# Shaping a nanobody against UPF0434 protein F4110_06220

The target is the bacterial UPF0434 protein F4110_06220, or possibly one domain of it: MTLEARLLEILACPSDKGPLLYFPDEGGLYNPRLRLLYRVEDGIPVMLLDEAVPVDDPEHERLLAKAEADGVGPTFEADRAGGPES

The starting binder is a nanobody: QVQLVESGGGLVQAGGSLRLSCAASGFTFRPIVAHWYRQAPGKEREWVAAIIITSGRAHYADSVKGRFTISRDNAKNTVYLQMNSLKPEDTAVYYCNVFTPSSPYGGEDYWGQGTQVTVSS

Predicted structure:
Amino acid sequence: MTLEARLLEILACPSDKGPLLYFPDEGGLYNPRLRLLYRVEDGIPVMLLDEAVPVDDPEHERLLAKAEADGVGPTFEADRAGGPES
Amino acid sequence: QVQLVESGGGLVQAGGSLRLSCAASGFTFRPIVAHWYRQAPGKEREWVAAIIITSGRAHYADSVKGRFTISRDNAKNTVYLQMNSLKPEDTAVYYCNVFTPSSPYGGEDYWGQGTQVTVSS
Repeated sequence: MTLEARLLEILACPSDKGPLLYFPDEGGLYNPRLRLLYRVEDGIPVMLLDEAVPVDDPEHERLLAKAEADGVGPTFEADRAGGPES
Repeated sequence: QVQLVESGGGLVQAGGSLRLSCAASGFTFRPIVAHWYRQAPGKEREWVAAIIITSGRAHYADSVKGRFTISRDNAKNTVYLQMNSLKPEDTAVYYCNVFTPSSPYGGEDYWGQGTQVTVSS
């Protein structure tokens, strides 16, 4: 089960508040800045830092390549400043 | 001049214990996630454990679950790997790793120099 489009447009990482990459076929919302994967269970995103799965280097590279190949963009446009806010 | 420095490696007999440390400096804010990797001679680098720095939630590779514990001391910007019930197969150079944001859409790896762990049978 996939996320609703309207929800996807506003989803942010609970840690750094930045945009995520959605992979519906893998059931995940990926933070490429921290290498954290949030699961989507039965169409419900589990947006809790404690439930996030850390991603190793090879999986990170695979997910980035997949996003490029599949045309997956961020859930929203990040601010111009870049980098995490403190 | 971000820096990660591992320490605590050494030679230990099988069944023994070691505690590795990874001290972080030069970051503009505390890293969110830290990792330990290891690399044995002639093998690819392998992920061992990760910790969510803020909560202390830990994750482990199956090969080390129940034997290794990752932890942190946020006041010292230091991450630890307590290694118990060591086996010769644990012999490797152990690296700590932090991946930190470098843009809104990606980040950059930082690695320590590594610390040698040798487990004799």

Residues are numbered sequentially along each chain, without an antibody scheme. The site includes the target's R33 to L36 stretch, rich in arginine and leucine, a partly acidic segment from L49 to D57, and a loop around P74 to A78.

Every structure and every change in binding here comes from computation rather than measurement. Each variant is built from and compared with the working design, the best so far. Changes always refer to binder residues.

## CDR1, CDR3 and the target's R33 to L36 stretch

Should we expect F99K with D109S to boost binding? No, expect a steep decline. In CDR3, F99 lies against the target's R33, L34, R35 and H60, while D109 forms a salt bridge with R35 but sits near the like-charged D57. The variant has no reliable pose. Lysine may be repelled by the arginines, though the two changes cannot be separated here.

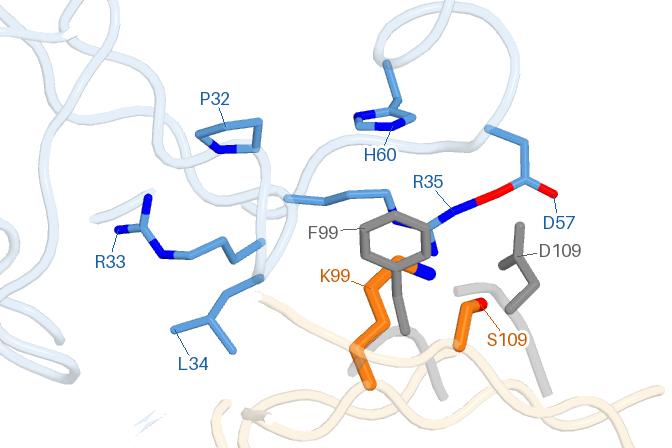
F99K and D109S, laid onto the earlier design's pose near the target's R33, L34, R35 and D57, with old side chains gray, new ones orange and target residues blue. Dashes in these pictures mark polar contacts in a single prediction; the text follows the consensus of the predictions, so the two can differ.

After I32V and G106S, is the binder predicted to bind more or less avidly? More avidly, it seems. CDR1 position 32 keeps its contact with the target's L34 and adds L49, so valine may settle better among these leucines. Serine at CDR3 position 106, like glycine, only grazes the target's P32 and R33. The binder's Y105 also gains the target's P19. Both changes enter the working design.

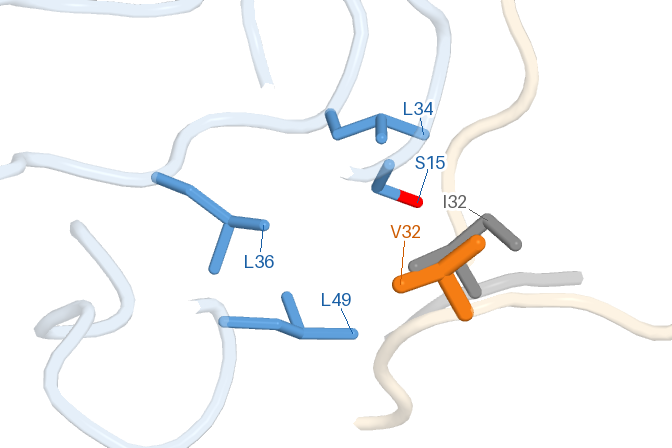
I32V beside the target's S15, L34, L36 and L49.

Is the predicted effect of F99P with S106Y on affinity positive, negative or null? Positive. Proline rests on the target's L34 and R35 as phenylalanine did, and Y106 merely brushes R33. The contacts do not explain the gain, though proline may stiffen CDR3 in a useful shape. Both changes are kept.

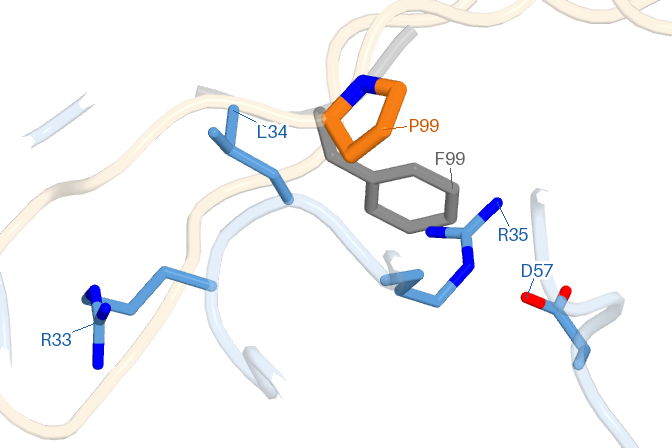
F99P near the target's R33, L34, R35 and D57.

## CDR2 at the target's L49, and CDR3

Should we expect I52V with T100V to strengthen binding? No, a decline is likely. CDR2 position 52 still meets the target's L49, and CDR3 position 100 still hardly reaches R33 and L34. With contacts unchanged, the cause is unclear, although valine offers the leucine less nonpolar surface than isoleucine does.

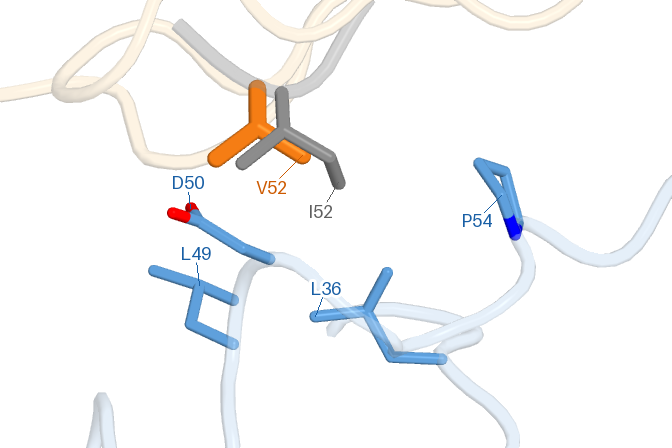
I52V among the target's L36, L49, D50 and P54.

Do P99E and S103G make the modelled binder more or less avid? Much less avid, it seems. Glutamate forms a salt bridge with the target's R35 but gives up proline's contact with L34, and G103 loses serine's faint touch on R33. The binder also loses N97's hydrogen bond to R35 and P101's contact with the target's D16. Pairing charges apparently cannot make up for a disturbed loop.

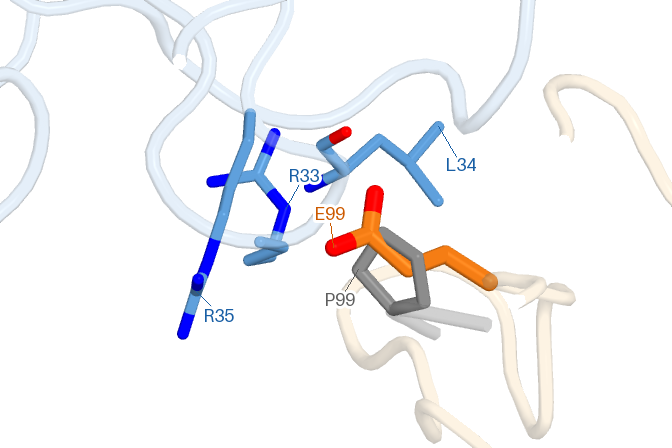
P99E beside the target's R33, L34 and R35.

What is the computed effect of T100S with Y105G on affinity? Strongly negative. T100 has little contact to lose, but Y105 in CDR3 lies against the target's P19, P74 and A78 and hydrogen bonds to the A78 backbone. No dependable pose emerges, and removing that ring and hydroxyl is the likelier cause.

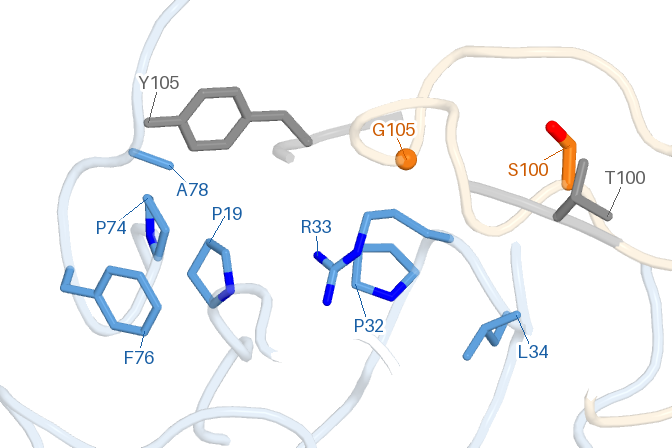
Y105G and T100S, laid onto the earlier design's pose near the target's P19, R33, L34, P74 and A78.

Should we expect a boost from I52T with R57F? No, expect a large drop. The smaller, more polar threonine nearly loses the target's L49. In CDR2, the binder's R57 hydrogen bonds to the target's D50 backbone and forms a salt bridge with E51, whereas phenylalanine only leans on D50. Each substitution looks a poorer chemical match for its neighbors.

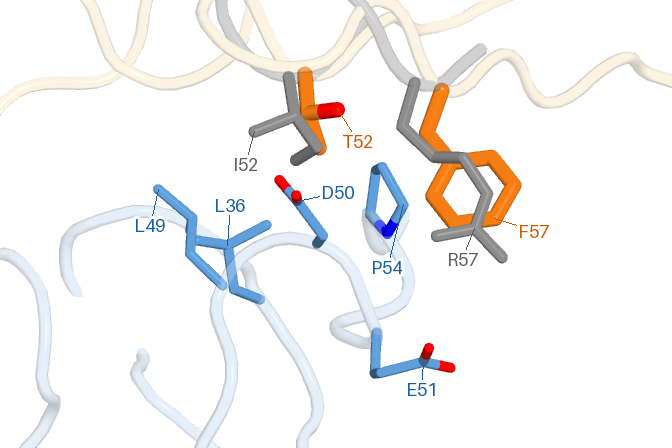
I52T and R57F near the target's L49, D50, E51 and P54.

After P99K and D109S, is predicted binding tighter or looser? Far looser. Proline's fit against the target's L34 and R35 and aspartate's salt bridge to R35 are both removed, and the model finds no convincing pose. As before, a flexible, positive lysine seems ill suited to this positive stretch.

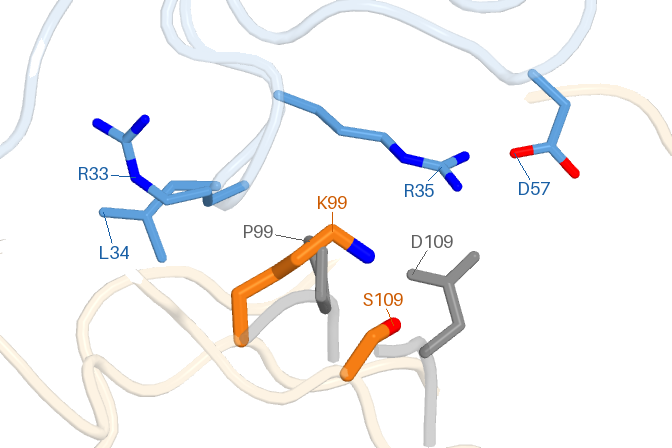
P99K and D109S near the target's R33, L34, R35 and D57.

## Around the target's P54 and R35

Is the predicted effect of H59F with G107E positive, negative or null? Negative. In CDR2, phenylalanine adds the target's V53 to histidine's contact with P54. In CDR3, G107 only skims the target's P32 and R33, while glutamate packs against R33 and pairs with R35. The binder's N97 loses its hydrogen bond to R35, so the new contacts may come at the cost of the existing fit.

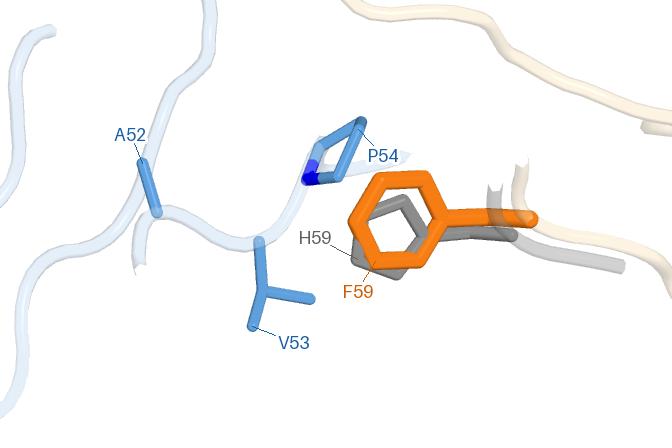
H59F beside the target's A52, V53 and P54.

Should we expect H59M with P99Q to improve binding? No, a sharp decline is likely. The rings resting on the target's P54 and on L34 and R35 give way to flexible chains, and no trustworthy pose remains. Either change could be responsible.

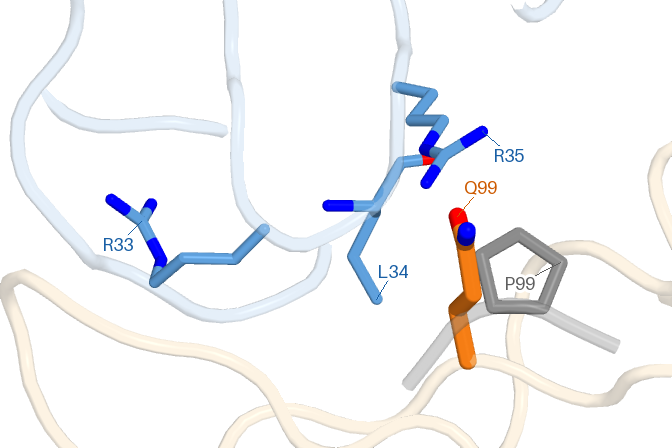
P99Q near the target's R33, L34 and R35.

After I52F and H59Y, is the binder expected to hold on more or less avidly? Less avidly, it seems. F52 reaches beyond the target's L49 to L36, A52 and P54, while Y59 keeps P54 and hydrogen bonds to the target's A52 backbone. However, the binder's V33 loses P54, and its S55 loses a hydrogen bond to the target's D50. The larger rings may crowd out their neighbors.

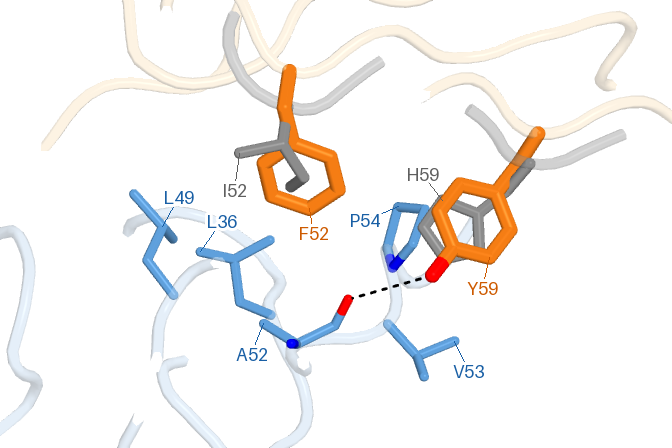
I52F and H59Y against the target's L36, L49, A52, V53 and P54.

How do N97H and S103F affect computed affinity? The effect is roughly null. At the base of CDR3, histidine packs against the target's R35 in place of asparagine's hydrogen bond. F103 trades a faint touch on the target's R33 for contact with A81. The binder's P104 loses its backbone hydrogen bond to R33 and its contact with A78, and Y105 loses P74. Gains and losses may cancel, and the working design stays as it is.

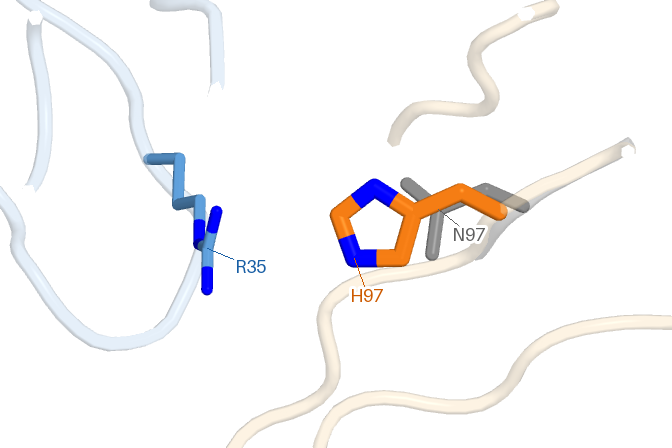
N97H beside the target's R35.

Should we expect V33L with G107S to boost binding? No, expect a heavy loss. The binder's V33, in CDR1, sits against the target's L36 and P54, and G107 is at the fringe near P32 and R33. The variant cannot be placed with confidence. Leucine may be too long for the space, or CDR3 may need glycine's flexibility.

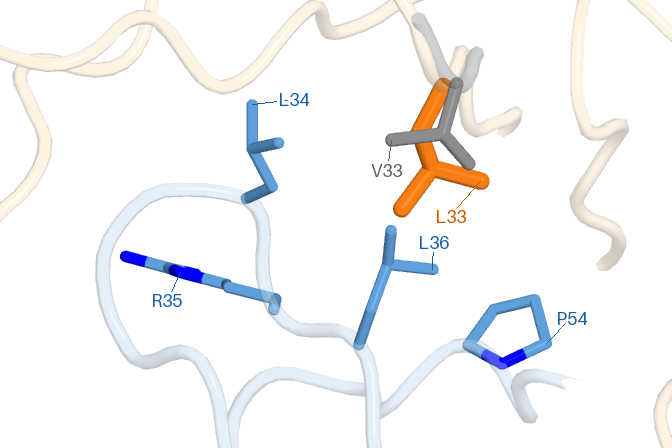
V33L among the target's L34, R35, L36 and P54.

## The CDR3 tip and the CDR2 face

After Y105G and D109H, is modelled binding more or less avid? Far less avid. Glycine removes the side chain that meets the target's P19, P74 and A78, and histidine gives up the negative charge paired with R35. No reliable pose is found. This second failure with G105 points toward the tyrosine without isolating it.

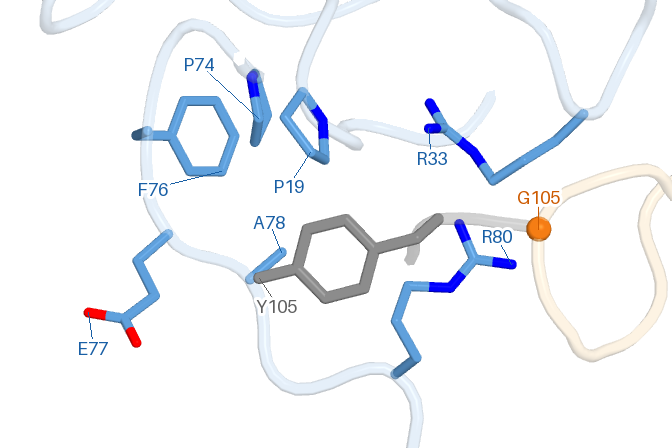
Y105G near the target's P19, P74, F76, E77 and A78.

Is the predicted effect of A50S with Y105F positive, negative or null? Strongly negative. Serine in CDR2 still touches the target's P54, but brings a polar group to a nonpolar contact. F105 keeps the target's P19 and P74 and loses A78, including the hydrogen bond. The binder's N97 and P99 also lose their hold on R35. Tyrosine's hydroxyl may help position the whole loop, though serine could share the blame.

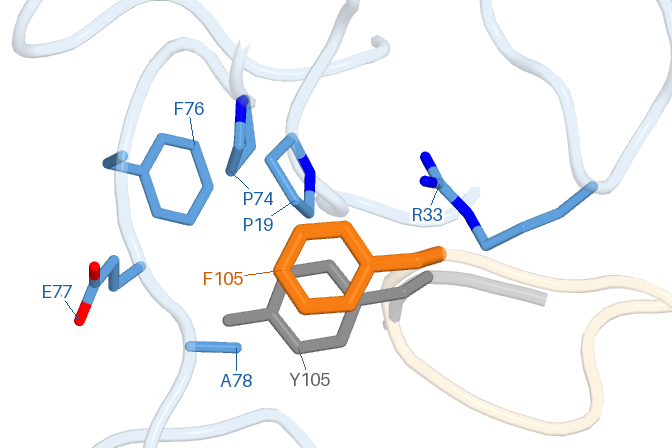
Y105F beside the target's P19, P74, F76, E77 and A78.

Should we expect A50V with N97G to tighten binding? No, a large decline is likely. Valine keeps the contact with the target's P54, while glycine abandons the hydrogen bond to R35. The binder's V33 loses P54, and its framework Y37 loses a hydrogen bond to the target's D57 backbone. Valine's extra bulk may push the surfaces apart, or glycine may loosen CDR3.

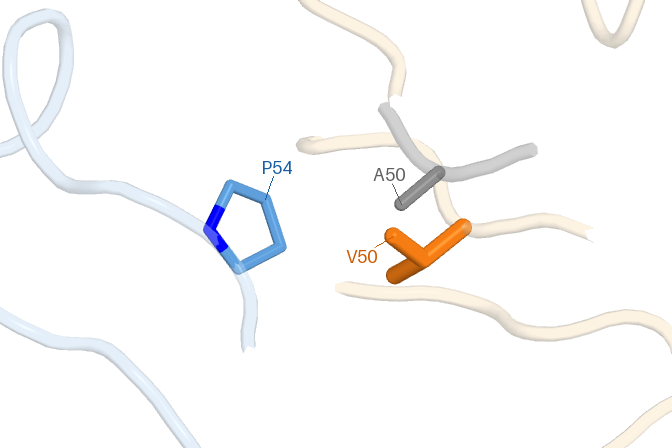
A50V against the target's P54.

Do P99M and Y105I raise or lower predicted avidity for the target? They lower it greatly. Both new side chains are nonpolar, yet no credible pose replaces the contacts with the target's L34 and R35 or with P19, P74 and A78. These spots probably need a particular shape, and isoleucine cannot supply tyrosine's hydrogen bond.

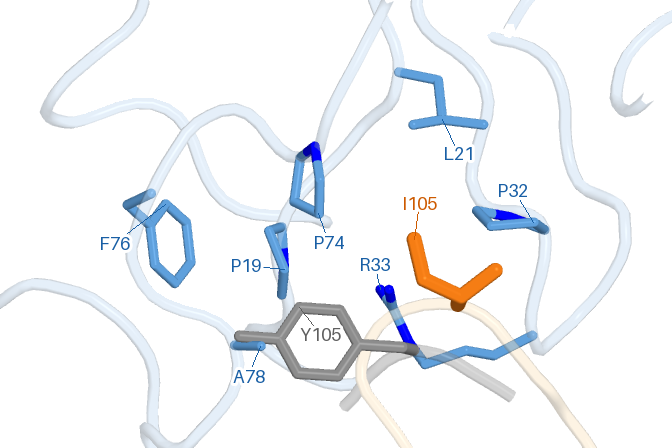
Y105I near the target's P19, L21, P74, F76 and A78.

What is the computed effect of A50I with Y105A on affinity? Strongly negative. Isoleucine adds bulk where alanine meets the target's P54, while A105 lacks the reach to span P19, P74 and A78. The pose is again uncertain, perhaps because one spot is overfilled and the other emptied.

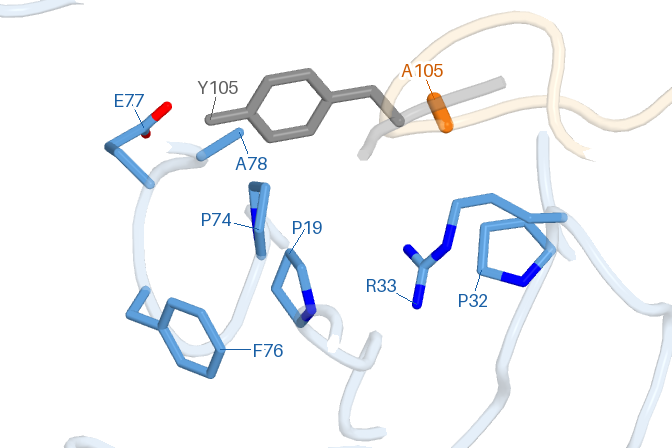
Y105A near the target's P19, P74, F76, E77 and A78.

Should we expect S55L with D109S to boost binding? Yes, a boost is likely. In CDR2, leucine swaps serine's hydrogen bond to the target's D50 for packing against L49 and D50. The binder's I52 gains the target's A52, and its R57 forms a salt bridge with D50. S109 only grazes the target's R35, giving up the salt bridge but also the like charge near D57, and N97 loses its hydrogen bond to R35.

Better nonpolar packing or reduced repulsion could explain the gain, and both changes are kept. Since D109S is tolerated here, K99 looks the likelier problem in the earlier pairings.

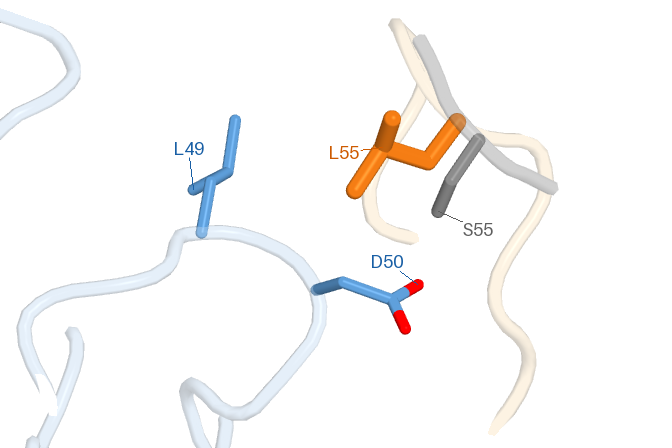
S55L beside the target's L49 and D50.

## What this target wants from a binder

The best design carries I32V, S55L, F99P, G106Y and D109S. It is predicted to bind far better than the start, with moderate confidence in its modelled interface.

Its sequence is: QVQLVESGGGLVQAGGSLRLSCAASGFTFRPVVAHWYRQAPGKEREWVAAIIITLGRAHYADSVKGRFTISRDNAKNTVYLQMNSLKPEDTAVYYCNVPTPSSPYYGESYWGQGTQVTVSS

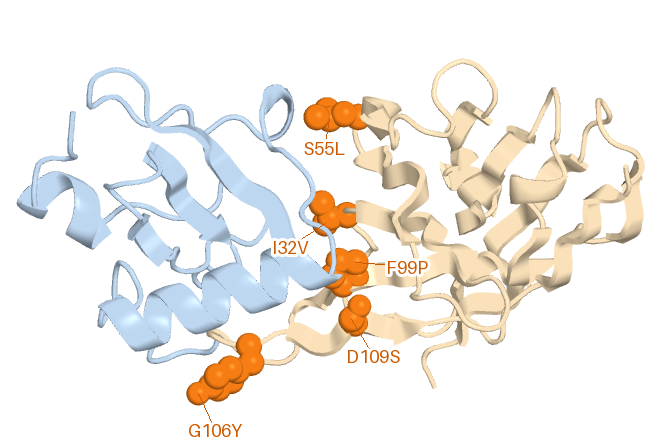
The whole final complex, with the target pale blue, the binder pale orange and the side chains that differ from the start as orange spheres.

Because changes came in pairs, preferences at single positions are inferences. In CDR3, the predictions favor a compact, rigid P99 against the target's L34 and R35, with T100, P101 and P104 holding R33 through packing and backbone hydrogen bonds. They favor the binder's Y105, whose ring and hydroxyl suit the target's P19, P74 and A78. Every variant replacing it fares far worse.

Around the target's L34, L49 and P54, the predictions favor nonpolar binder side chains of well-matched size: V32, V33, A50, I52 and L55, with H59 alongside. The binder's R57 supplies a positive charge for the target's D50, while framework Y37, W47 and W111 cover the target's D56 and D57.

The predictions disfavor long, flexible side chains at binder position 99, added bulk or polarity at 50, and resizing 52. They also give little reason to chase charge pairs with the target's R35. Both variants that add one fare worse, and the best design does without.